A methionine lies among the hydrophobic side chains of a helical surface on the regulatory protein RecX from Roseburia, with charged residues on either side. This surface was the site for a 125-residue nanobody. All structures and effects on binding described here came from computational prediction, and none was measured in a laboratory.

Target sequence, possibly a single domain of the protein: MLNVNEGHNKELMEQCQALKEYAIYVARVRKYTSEMNLNDAVARAIDECIKEGILVEFLRKNRSEVKMVSILEYDKEWEEKKLRKAEYEAGKNDVIRNMYRLGYSKEKIAEAVDKTIEEVEKVCKE

Starting nanobody: QVQLQESGGGLVQAGGSLRLSCAASGRIPSNGLMGWFRKAPGKEREFVAAIILRRGVTYYADSVKGRFAFSRDNAKNTVYLQMNSLKPEDTAVYYCVALPLERDYYGREIPVFYWGQGTQVTVSS

The two are predicted to dock like this:
């Protein structure tokens, strides 16, 4: 919630900069979680952001709190990705079963859904 | 509101063990985490360990990994920190924290910190 008047234009610009810098930090953590465990990713992102002048005083004073929030945010994102992947795989299995019922060969089914013939056979037996 | 009460601190010789407990007075939603921080004299407050309540996944600071083990008892609404192979550098006040996601006025989920009062752990040479 913003208190916007002429006397507060400086504060609005500082809030926008802080949001921008926070976005940089979050993106950095996300980048490193693809390469290393979460502890290392967060530690590296904090250290790099401080060296780059991003959220410096905030990260130095609140390093541990930021880490704990980042762990929670990462876990939420990981769980959402896993759910979406499970839904995607379930949809592929429905396609496999429908193609099999329509008479397609297991070879063509495997090609269509980007899976091995063994994986297709496993779904068709269910 | 959540209130946290730590126990289990004390004086122990290097190489020894302690088990910290943190009992919560209210229901902590499963969509958050609980954790432990520590504050040593002359140092910044340091993250020690956290557990994601929904999945039971634990995270540890590198300085304690392999020596400390986080666990919980859902029936007692309590988390534990088993501290083994203690070193003098583990000397600190240990704080239990809870970080539930709570809904704000607009229905958005935001993290809210709840802190315990701390328990002293002293590891002598």
């Amino acid at each position: 919630m913003l208190n916007v008047n002429e006397g507060h234009n400086k504060e609005l610009m500082e809030q926008c900069q802080a949001l921008k810098e926070y976005a940089i930090y979050v993106a950095r953590v996300r980048k490193y979680t693809s390469e290393m465990n979460l502890n290392d990713a967060v530690a590296r992102a904090i250290d790099e952001c401080i060296k780059e002048g991003i959220l410096v005083e905030f990260l130095r004073k609140n390093r541990s709190e930021v880490k704990m929030v980042s762990i929670l945010e990462y876990d939420k994102e990981w769980e959402e990705k896993k759910l979406r992947k499970a839904e995607y795989e379930a949809g592929k299995n429905d396609v496999i079963r429908n193609m099999y019922r329509l008479g397609y060969s297991k070879e063509k089914i495997a090609e269509a859904v980007d899976k091995t013939i063994e994986e297709v056979e496993k779904v068709c037996k269910e | 509101q959540v209130q946290l009460q730590e126990s289990g601190g004390g004086l122990v010789q290097a190489g020894g063990s302690l088990r910290l407990s943190c009992a919560a007075s209210g229901r902590i939603p499963s969509n958050g985490l609980m954790g432990w921080f520590r504050k040593a004299p002359g140092k910044e407050r340091e993250f020690v360990a956290a557990i994601i309540l929904r999945r039971g996944v634990t995270y540890y600071a590198d300085s304690v990994k392999g020596r400390f083990a986080f666990s919980r008892d859902n029936a007692k609404n309590t988390v534990y920190l088993q501290m083994n192979s203690l070193k003098p550098e583990d000397t600190a006040v240990y704080y239990c924290v809870a970080l539930p996601l709570e809904r704000d006025y607009y229905g958005r989920e935001i993290p809210v910190f709840y802190w315990g009062q701390g328990t002293q752990v002293t590891v002598s040479s």

Residues are numbered sequentially along each chain, not by an antibody scheme. All substitutions were in the nanobody, and each design was built from, and compared with, the best design so far.

## Design 1

Gly32→Ser in CDR1 left predicted affinity about the same. The glycine had only grazed target Leu72, and the serine made no consistent contact. Framework Phe47 also lost its packing against target Met68, at no evident cost. The starting sequence was retained.

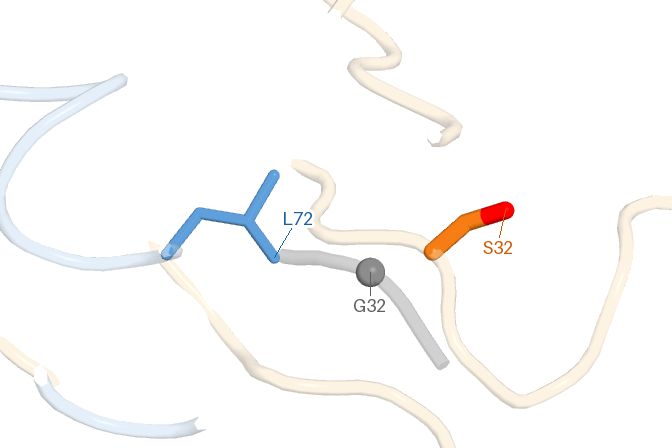
Gly32→Ser near target Leu72, with the old side chain in gray, the new one in orange and target residues in blue. In every panel, a dashed line is a polar contact in that particular model; only those that persist from model to model count as bonds in the text.

## Design 2

Asn31→Tyr in CDR1 and Tyr106→Gly in CDR3 together made little difference to the modelled interface. Either residue at position 31 merely brushed target Leu72, while position 106 had no lasting contact before or after. Both positions appeared peripheral, and neither substitution was kept.

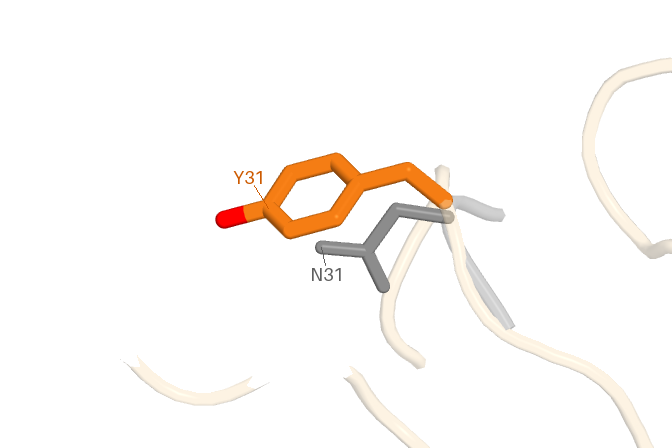
Asn31→Tyr, with no target residue near enough to be drawn.

## Design 3

With Arg54→Lys and Val57→Lys in CDR2, predicted affinity was higher. Lys54 preserved the arginine's salt bridge to target Glu79 and also packed against that residue. Position 57 had no stable contact as valine or lysine. Closer packing at Glu79, or extra positive charge near the acidic end of the site, may have contributed, but the substitutions were not tested separately. Both were carried forward in the new best design so far.

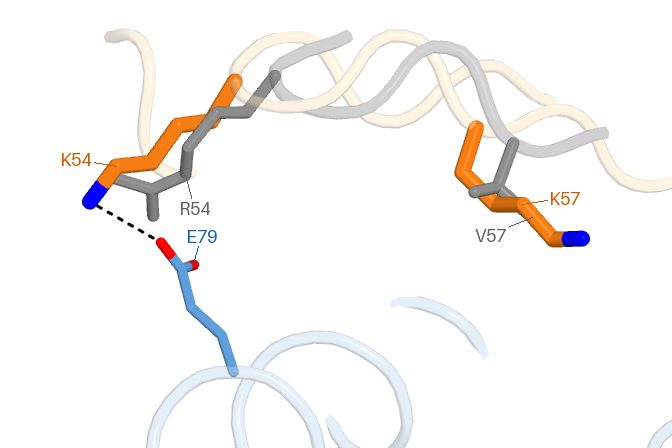
Arg54→Lys and Val57→Lys, shown with target Glu79.

## Design 4

Leu33→Ile and Gly35→Asp in CDR1 were expected to hurt binding severely. Leu33 had rested against target Met68 and Leu72, with Gly35 just reaching Met68, and the variant could not be placed reliably on the target. A side chain branched nearer the backbone might have fitted poorly, or a carboxylate might have been unfavorable beside the methionine. The pair was discarded.

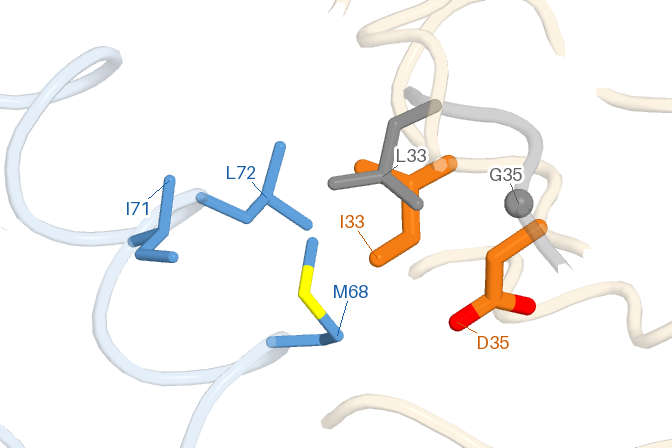
Leu33→Ile and Gly35→Asp, shown with target Met68, Ile71 and Leu72.

## Design 5

The modelled interface deteriorated sharply with Phe113→Ile in CDR3. The ring had spanned target Glu65, Met68 and Val69, whereas isoleucine reached only Glu65. Nearby, framework Phe37 lost its packing on Glu65, and Arg45 lost both its salt bridge to Glu65 and its backbone hydrogen bond to target Ser64. New contacts from binder Arg55 to Glu79 and Tyr59 to Asp75 did not compensate. Hydrophobicity alone seemed insufficient here, and Phe113 was retained.

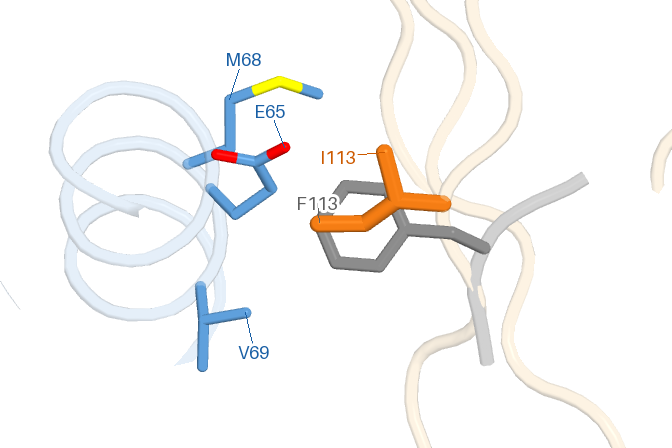
Phe113→Ile beside target Glu65, Met68 and Val69.

## Design 6

Leu99→Trp in CDR3 gave much lower predicted affinity. The leucine had contacted target Met68, Val69 and Leu72 at once, and no dependable binding position emerged with tryptophan. The indole was probably too large for a space that suited leucine, and the substitution was dropped.

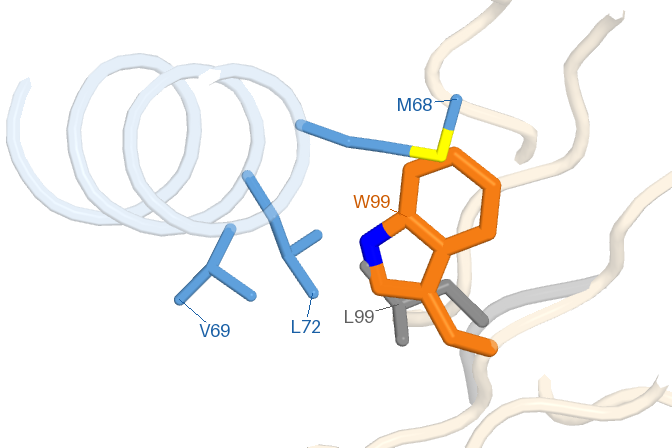
Leu99→Trp overlaid on the earlier design's pose, with target Met68, Val69 and Leu72.

## Design 7

Combining Leu33→Phe in CDR1 with Leu101→Trp in CDR3 was expected to hurt greatly. Both leucines had lain against target Leu72, with Leu33 also meeting Met68 and Leu101 meeting Lys76. The variant had no well-defined binding mode. Two aromatic rings may have crowded Leu72, although their separate effects were unknown. Neither was kept.

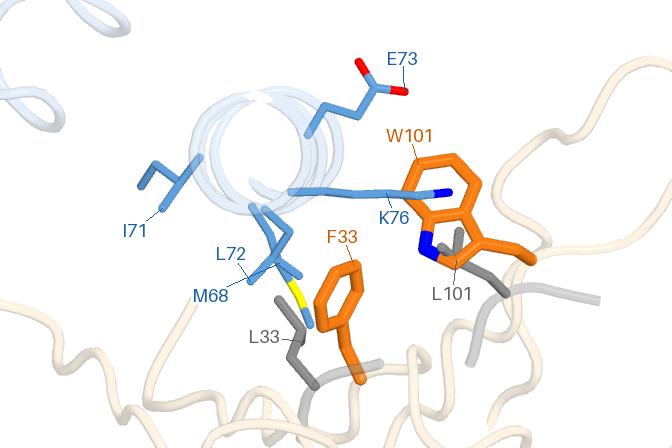
Leu33→Phe and Leu101→Trp, with target Met68, Ile71, Leu72, Glu73 and Lys76.

## Design 8

When Leu33→Phe was paired with Leu101→Ile, predicted affinity was again far lower. The leucine contacts around target Leu72 once more gave way to an uncertain placement, even though position 101 kept its size. The shared Phe33 was a plausible cause, but it was never tested alone, and position 101 might also have required leucine's shape. Both leucines stayed.

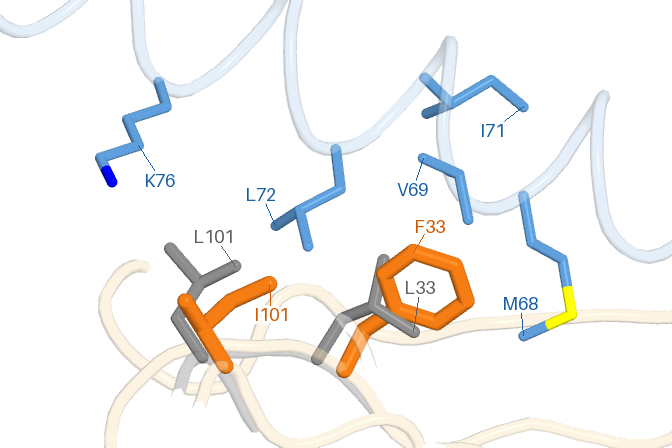
Leu33→Phe and Leu101→Ile, with target Met68, Val69, Ile71, Leu72 and Lys76.

## Design 9

The modelled interface deteriorated with Asn31→Phe in CDR1. Asparagine had made only glancing contact with target Leu72, and phenylalanine made no persistent contact. So small a change did not explain the result, particularly as tyrosine had been tolerated here in design 2. Asn31 was retained.

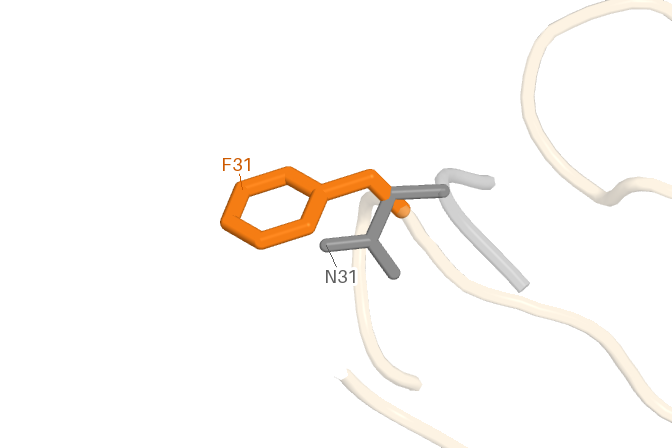
Asn31→Phe, with no target residue within drawing range.

## Design 10

Val97→Leu and Leu99→Lys in CDR3 lowered predicted affinity greatly. Val97 had packed against target Met68, but Leu97 only skimmed Val69. Lys99 kept Val69 and lost Met68 and Leu72.

The nanobody shifted, bringing its Pro111 onto target Tyr22, its Phe113 onto target Phe58 and its Glu109 near the like-charged target Glu73. Binder Phe47 lost its backbone hydrogen bond to Ser64, while Ile52 and Lys54 lost their packing on Leu72 and Glu79, respectively. A charge on the hydrophobic patch may have driven the shift, though the larger residue at 97 could have contributed. The pair was discarded.

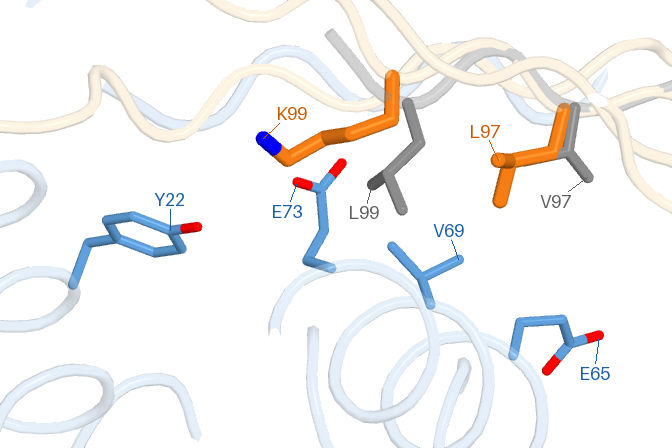
Val97→Leu and Leu99→Lys, with the old binder overlaid on the new pose and target Tyr22, Glu65, Val69 and Glu73 drawn.

## Design 11

The modelled interface improved with Ile52→Ser in CDR2. Isoleucine had packed against target Leu72 and Asp75, whereas serine formed a hydrogen bond to Asp75. Binder Tyr59 also gained a hydrogen bond to Asp75 and packing against both Tyr74 and Asp75. A small hydroxyl-bearing residue probably suited the carboxylate better than a hydrocarbon did, and may have left room for the tyrosine. This became the best design so far.

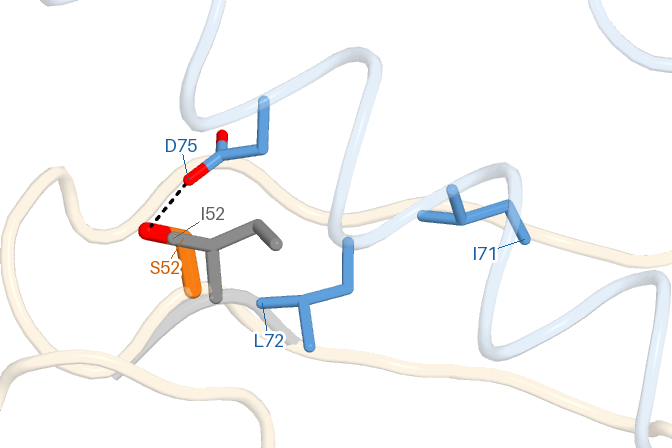
Ile52→Ser beside target Ile71, Leu72 and Asp75.

## Design 12

Gly32→Ser, now alongside Ser52, Lys54 and Lys57, left predicted affinity essentially unchanged. As in design 1, a marginal contact with target Leu72 disappeared and nothing replaced it. Gly32 was retained.

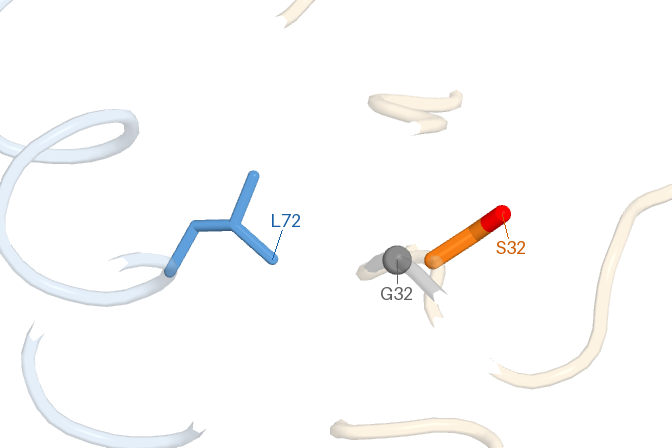
Gly32→Ser, shown with target Leu72.

## Design 13

Gly32→Glu and Gly35→Ala in CDR1 were expected to hurt substantially. The glycines had lightly touched target Leu72 and Met68, respectively, and the variant found no reliable position on the target. Both designs that altered Gly35 fared badly, suggesting little room for a side chain there, but each carried a second substitution. Here the charged Glu32 could equally have been responsible. Both glycines stayed.

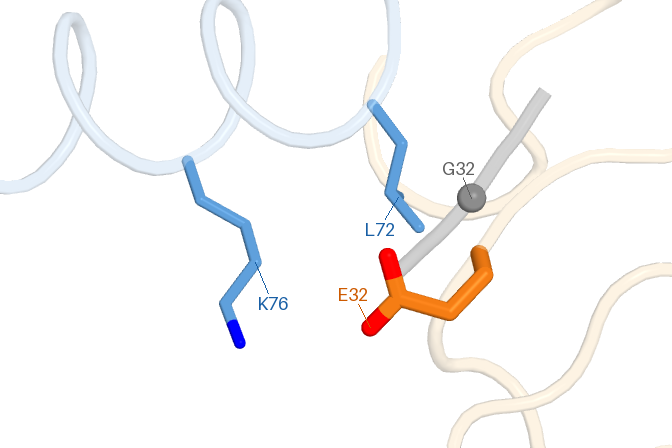
Gly32→Glu, shown with target Leu72 and Lys76.

## Design 14

Predicted affinity was far lower with Phe113→Gly in CDR3. Removing the ring eliminated its contacts with target Glu65, Met68 and Val69, and binder Tyr59 also lost its packing on Asp75. Together with design 5, this suggested that the position needed a side chain broad enough to cover all three residues. The substitution was dropped.

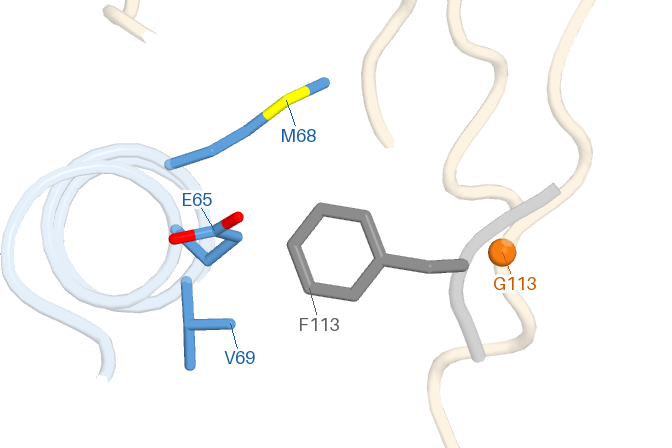
Phe113→Gly beside target Glu65, Met68 and Val69.

## Design 15

With Lys57→Tyr in CDR2 and Phe113→Lys in CDR3, the modelled interface deteriorated severely. Lys57 had been in slight contact with target Asp75, while Phe113 had covered Glu65, Met68 and Val69. No credible arrangement of the complex remained. Loss of the ring was the likelier cause given designs 5 and 14, although Tyr57 may have contributed. Neither substitution was kept.

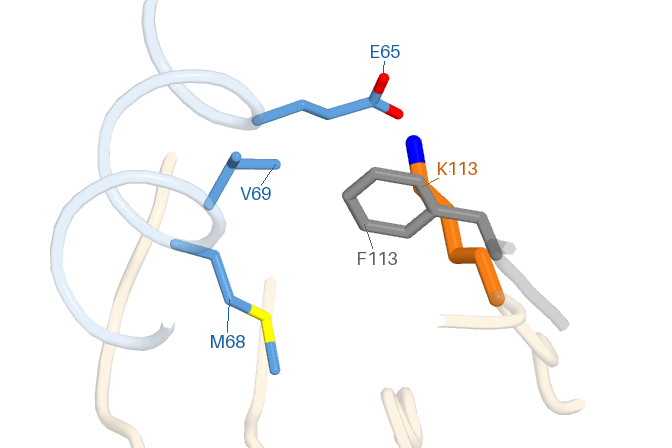
Phe113→Lys beside target Glu65, Met68 and Val69.

## Final design and preferences of the site

The best design overall was design 11, carrying Ile52→Ser, Arg54→Lys and Val57→Lys. Its predicted affinity was much higher than that of the starting nanobody, and its interface was modelled with moderate confidence.

Final nanobody: QVQLQESGGGLVQAGGSLRLSCAASGRIPSNGLMGWFRKAPGKEREFVAAISLKRGKTYYADSVKGRFAFSRDNAKNTVYLQMNSLKPEDTAVYYCVALPLERDYYGREIPVFYWGQGTQVTVSS

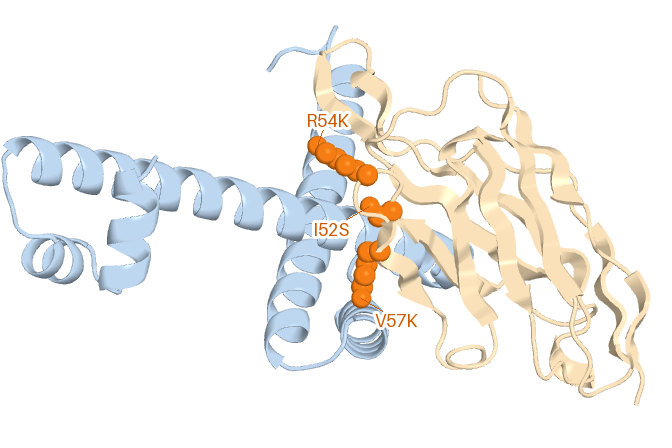
The final complex, with the target in pale blue, the binder in pale orange and side chains differing from the start as orange spheres.

The predictions favored close hydrophobic coverage of target Met68, Val69, Ile71 and Leu72. The clearest preferences were for the binder's aromatic Phe113 and medium-sized Leu99. Leu33, Val97 and Leu101 also packed on this patch, but were changed only in pairs. The untested framework residues Phe37, Arg45, Phe47 and Trp115 held the region around target Ser64 and Glu65.

At the acidic end, the predictions favored polar partners: a small hydrogen-bonding residue at 52, with Tyr59 and Arg55, for target Asp75, and a positive residue at 54 for Glu79, with Lys54 and Lys57 supported as a pair. They argued against replacing Phe113, putting bulky or charged residues against the hydrophobic patch and, less certainly, adding a side chain at Gly35. The changes tried at peripheral positions 31, 32 and 106 offered no predicted gain.